The target is an Actinomycetes protein containing an erythromycin biosynthesis protein CIII-like C-terminal domain. Its sequence, which may cover just one domain, is: MLLVSLGSAYTRQAAFYRECVAAFGDLPGWHVVLQIGKYVDPGELGEIPANVEVHNWVPQLAILERADAFITHAGMGGSSEGLYCGVPMIAVPQGAEQPMNADRLVELGVARRLDMADATAGALRAALTELTADAEVARRVARLRDEVRAEGGTARAADLIEDALR

The starting design is an 81-residue helical minibinder: NKLKKTIKKLKKKARKKKTPKAKQILRLLDKLEKILNDPDFDDEDYYDEMDYIFEELRKVAGLDIDDQFVLFFFIIEYRAQ

Folding the sequences together gives this model.
């Protein structure tokens, strides 16, 4: 299962979503959940193949617990949830901190970066195929998931905030 | 439940400091607490507001990129219940 989500702030990307439908529509063995935000109408994507679900909103964490790959804008939430669920990522950063998050995920060996301007159907399909065929990516993301969960989440975040208050 | 107790503890510490930085952290923790207690809050608004709150917490705390992933675990553990 593939989740595609650009978050919720900068989701006016109908051309990108059409490339995703072209890339992954009717792709054998894949079911695709495509989150398009609240500013794009599903009708703007043309006919939707049977293996693609299009939604304005999704329960992202619940989907990521079952996902085999995640195409993300690499926002803070999406990047962290991808790591927490042990899901290989394709990072498509748009701005703000997203390019830095994307580069860090690539440096950790759990993602490929693909800039929006280069995100054609062919490039998206190639990135997914290469990412999911790489057994080292699968091992690294599973190891990082286990390490991340062992850090104690809420307790670690509280310590960081407490330190800031000194 | 543990998250909510942790937030209350952190808010109490922030109130005692009374610095501009502590006041900013307190305001962000208040927003977070309101979201967690609001049964009617739209889930899509949760993503937007949570991303904002934790981005601002990272900036105020002067944290690096690896630490910012840790900050988001605050919410992920709550939502994974």

The site is mostly helical. The binder's fourth helix lies across two stretches of the target, Met76 to Tyr84 and Gly152 to Ile161. Its first helix follows the target from Thr154 to Arg166, and its third reaches toward target Ser8, Trp57 and Gln60. Every structure and binding outcome here is computed, and none is measured. Each variant is made from the running best, which is initially the starting design.

Judged against the running best, p.Leu10Lys/p.Ile65Leu confers greatly diminished predicted binding. Binder Leu10 normally rests against target Ala158, Ile161 and Glu162, while binder Ile65, on the fourth helix, meets target Met100, Asn101 and Arg104. The variant cannot be placed reliably on the target, so there are no new contacts to compare. A charge in a largely nonpolar patch is a plausible problem, but the two mutations cannot be separated here.

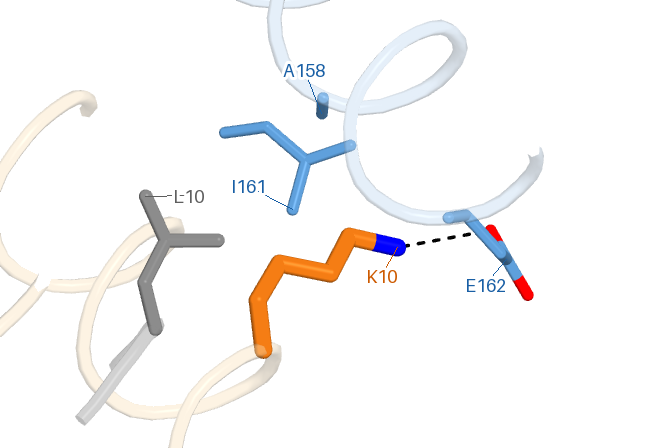
The p.Leu10Lys mutation, with the old side chain in gray, the new one in orange, and target Ala158, Ile161 and Glu162 in blue. The close-ups each come from a single predicted structure, whose polar contacts are dashed; a bond that most other predictions lack is treated as absent in the text.

With the running best as the baseline, p.Phe72His raises predicted affinity and is carried forward. On the fourth helix, the phenylalanine touches target Met76, Gly77 and Ser80, and histidine keeps Met76 and Ser80. A smaller, more polar ring may suit a surface that includes a serine hydroxyl. Farther away, binder Glu44 gains a salt bridge to target Lys38, and binder Glu55 no longer sits close to the like charge of target Glu97, so the benefit need not be purely local.

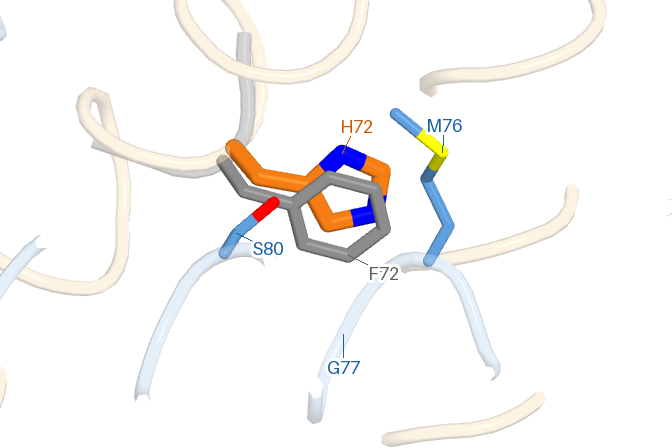
The p.Phe72His mutation beside target Met76, Gly77 and Ser80.

The p.Lys13Gln/p.Asp67Glu change seems to help predicted binding, and both mutations join the running best. On the first helix, position 13 trades a salt bridge with target Glu162 for a hydrogen bond to the same residue. On the fourth, position 67 stays against target Leu160, keeping its charge while growing by one methylene group. This comparison alone cannot say which mutation matters.

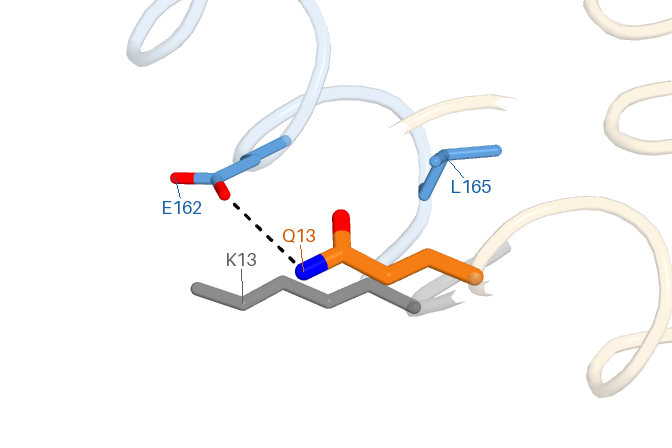
The p.Lys13Gln mutation with target Glu162 and Leu165.

Bottom line on p.Leu71Met: poorer predicted binding. The fourth-helix leucine touches target Ala157 and Ile161, and methionine keeps both while also reaching Leu160. However, neighboring binder Val70 loses target Ala157. That loss, or the cost of ordering a more flexible side chain, may outweigh the added reach.

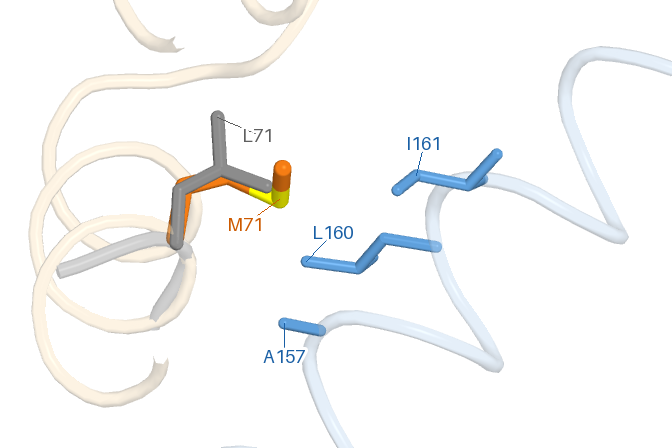
The p.Leu71Met mutation near target Ala157, Leu160 and Ile161.

Compared with the running best, p.Ala80Gln is predicted to diminish binding. Near the end of the fourth helix, the alanine sits against target Tyr84. Glutamine replaces that packing with hydrogen bonds to target Glu65 and Tyr84. Polar groups must shed water to pair up, so the new bonds may not repay the loss of a simple methyl contact.

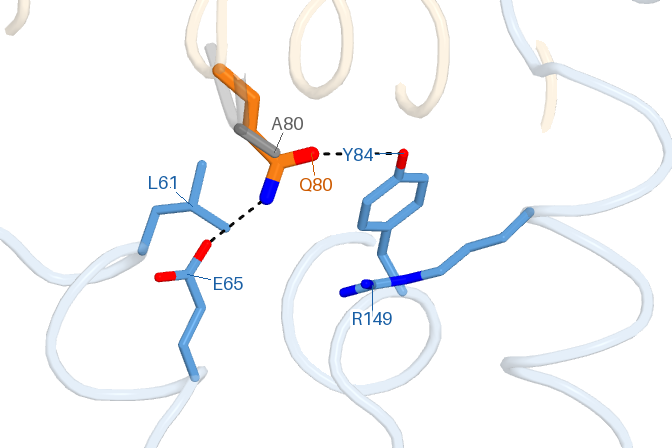
The p.Ala80Gln mutation with target Leu61, Glu65, Tyr84 and Arg149.

Taking the running best as the baseline, p.Leu10Val sharply lowers predicted affinity. Valine touches the same target residues as leucine, Ala158, Ile161 and Glu162, although binder Gln13 loses its hydrogen bond to target Glu162. The contacts alone hardly explain so large a drop. Valine is shorter and less favorable in helices, so it may both fill the space poorly and unsettle the first helix.

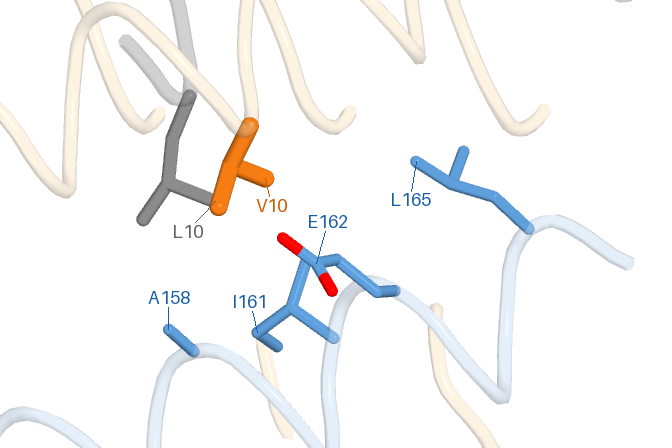
The p.Leu10Val mutation facing target Ala158, Ile161, Glu162 and Leu165.

The p.Asp51Phe change seems to hurt modelled binding badly. The third-helix aspartate hydrogen-bonds to the backbone of target Gly77, whereas phenylalanine merely leans on that residue. Along the same helix, binder Asp43 loses target Trp57 and binder Tyr47 loses its packing against target Glu81. The bulky ring probably disturbs how this helix sits, besides removing a polar interaction.

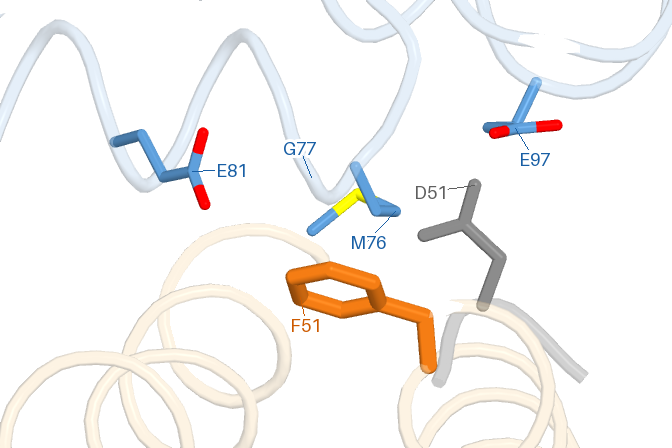
The p.Asp51Phe mutation with target Met76, Gly77, Glu81 and Glu97.

Bottom line on p.Leu10Gln: much poorer predicted binding. Glutamine retains target Ala158 and Ile161 and adds a hydrogen bond to the Ala158 backbone, but lets go of Glu162. Binder Asp43 and Tyr47 also lose their contacts with target Trp57 and Glu81, respectively. Together with the valine result and the lysine-containing pair, this suggests that position 10 needs both leucine's size and its nonpolar character.

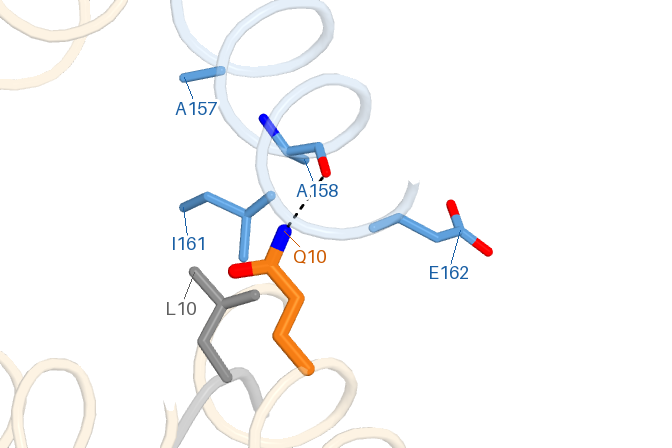
The p.Leu10Gln mutation beside target Ala157, Ala158, Ile161 and Glu162.

Judged against the running best, p.Glu67Asp confers diminished binding in the prediction. This restores the original residue while keeping binder Gln13, so it indicates that Glu67 contributes in its own right. Both acids touch target Leu160, and the contacts reveal no difference. Glutamate's extra methylene may let it lie against the leucine while holding its charge farther away.

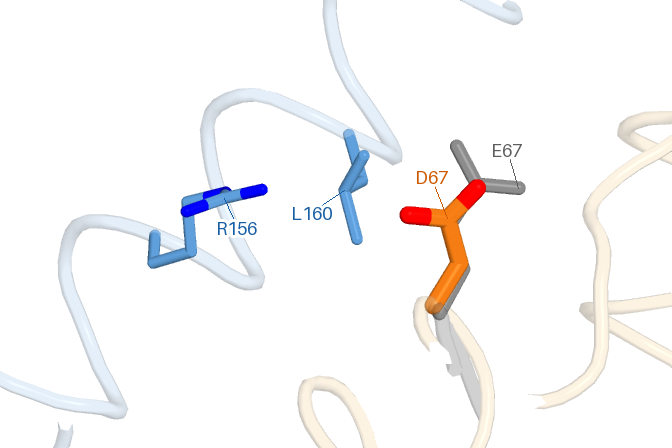
The p.Glu67Asp mutation near target Arg156 and Leu160.

Relative to the running best, p.Ala14Phe/p.Glu67Gln greatly lowers computed affinity. Position 14, on the first helix, still touches target Leu165, and position 67 still touches target Leu160. Packing shifts elsewhere, with both gains and losses, and binder Glu77 loses a hydrogen bond to target Thr154. The large ring may crowd the interface, or the lost charge may matter, but neither mutation is tested alone.

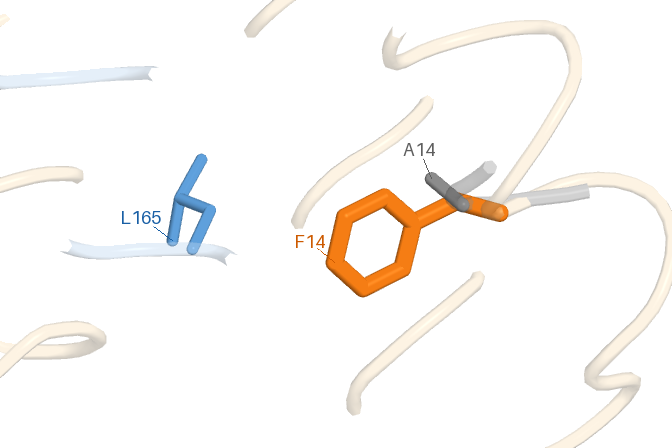
The p.Ala14Phe mutation beside target Leu165, with the old binder superimposed on the new pose.

The p.Asp43Asn change appears to hurt predicted binding. The third-helix aspartate lies against target Trp57, while asparagine finds no stable contact with the target. Binder Tyr47 also loses both its hydrogen bond and its packing with target Glu81. Since the two side chains are nearly the same size, the negative charge may help position this helix.

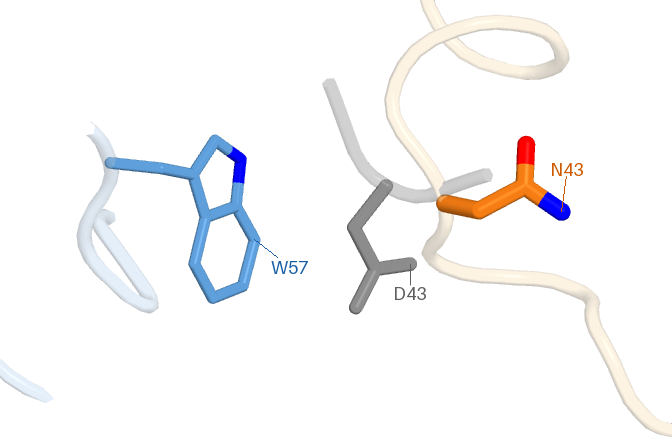
The p.Asp43Asn mutation and target Trp57.

Bottom line on p.Arg79Trp: binding is expected to be poorer. The fourth-helix arginine forms a salt bridge with target Glu81. Tryptophan gives that up and only grazes target Leu61, so it apparently finds too little nonpolar surface to make up for the missing charge pair.

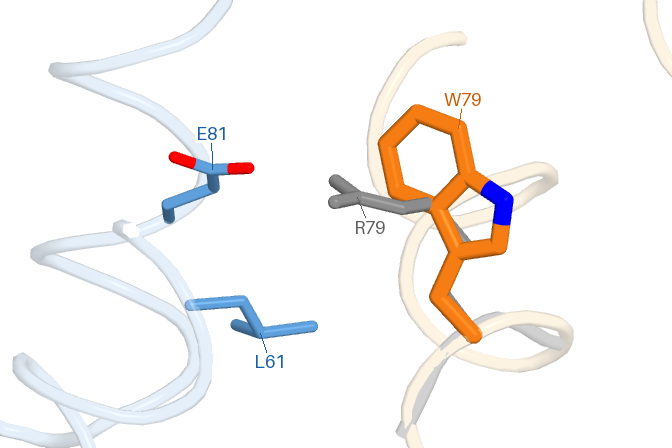
The p.Arg79Trp mutation with target Leu61 and Glu81.

Set against the running best, p.Ala80Arg confers diminished modelled binding. Arginine keeps alanine's contact with target Tyr84, adds Leu61 and forms a salt bridge with target Glu65, but it also approaches the positive charge of target Arg149. Repulsion may contribute. Because neutral glutamine also fares worse here, the simpler inference is that long polar side chains suit this spot less well than alanine.

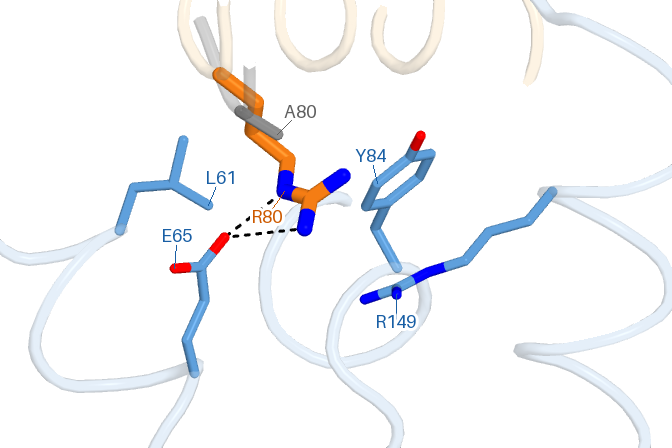
The p.Ala80Arg mutation among target Leu61, Glu65, Tyr84 and Arg149.

With the running best as the baseline, p.Ile65Glu lowers predicted affinity by a wide margin. The binder's isoleucine rests on target Asn101 and Arg104, while glutamate touches target Met100 instead and makes no salt bridge with Arg104. Binder Asp43 and Tyr47 again come away from target Trp57 and Glu81. This position seems to depend on nonpolar packing, even though its partners carry polar groups.

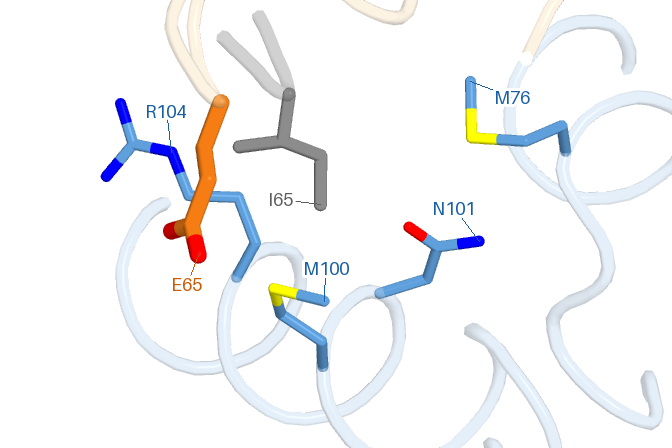
The p.Ile65Glu mutation with target Met76, Met100, Asn101 and Arg104.

The p.Leu3Gln change seems to help predicted binding greatly, and the variant becomes the running best. Near the start of the first helix, leucine only brushes target Thr154, whereas glutamine hydrogen-bonds to it. Binder Lys2 now touches that threonine too, and binder Glu77 gains packing against target Gly153. The likely advantage is that an underused hydrophobic side chain gives way to one that can pair with a polar neighbor, with little packing sacrificed.

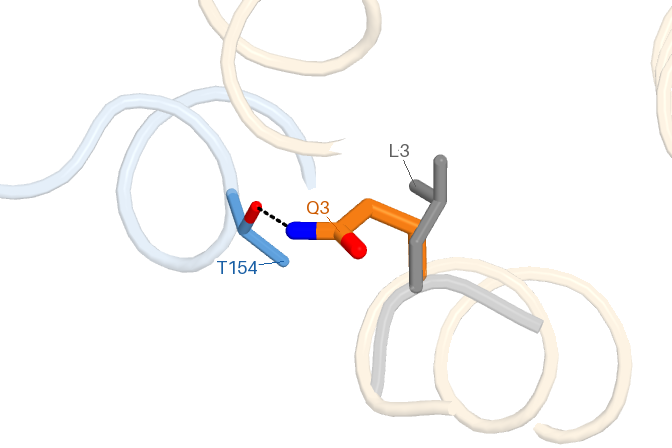
The p.Leu3Gln mutation beside target Thr154.

Bottom line on p.Thr6Val: predicted binding is essentially unaffected, and the running best keeps threonine. These similarly shaped residues both sit against target Thr154 from the first helix, suggesting that the binder's hydroxyl is dispensable here. Binder Asp43 and Glu44 lose target Trp57 at no evident cost, which cautions against blaming that contact alone for earlier declines.

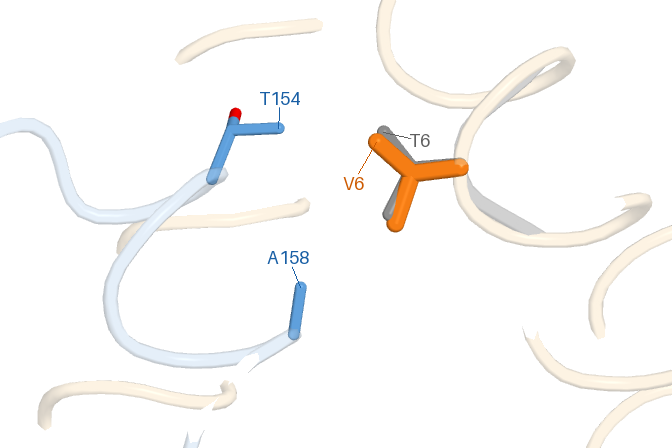
The p.Thr6Val mutation near target Thr154 and Ala158.

The best design overall carries p.Leu3Gln/p.Lys13Gln/p.Asp67Glu/p.Phe72His. It is predicted to bind far better than the starting design, and its interface is modelled with confidence. Its sequence is: NKQKKTIKKLKKQARKKKTPKAKQILRLLDKLEKILNDPDFDDEDYYDEMDYIFEELRKVAGLDIDEQFVLHFFIIEYRAQ

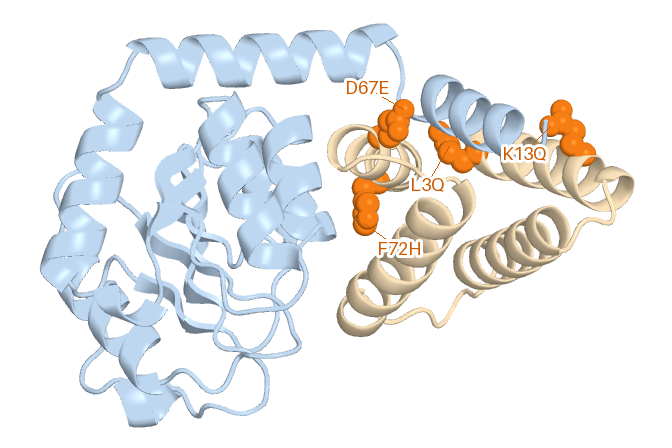
The whole final complex, with the target in pale blue, the binder in pale orange, and side chains that differ from the start as orange spheres.

The predictions favor a binder whose fourth helix carries the center of the interface. Binder Phe69, Val70, Phe73, Phe74 and Ile76 supply nonpolar packing, and Glu77 hydrogen-bonds to target Gly153 and Thr154, although none of these binder positions is tested by mutation. Around them, the preferred residues are nonpolar isoleucine at 65 and leucine at 71, the longer acid at 67, histidine at 72, an arginine at 79 to pair with target Glu81, and a small alanine at 80.

On the first helix, the predictions favor leucine at 10 against target Ala158 and Ile161, and glutamine at 3 to bond with target Thr154, while position 6 accepts threonine or valine. On the third, they favor aspartates at 43 and 51, even though in the final model Asp51 lacks its earlier backbone bond and lies near the like charge of target Glu97. They argue against shrinking position 10 or making it polar, placing an acid at 65, putting aromatic bulk at 51 or 79, and extending position 80 with a long polar side chain.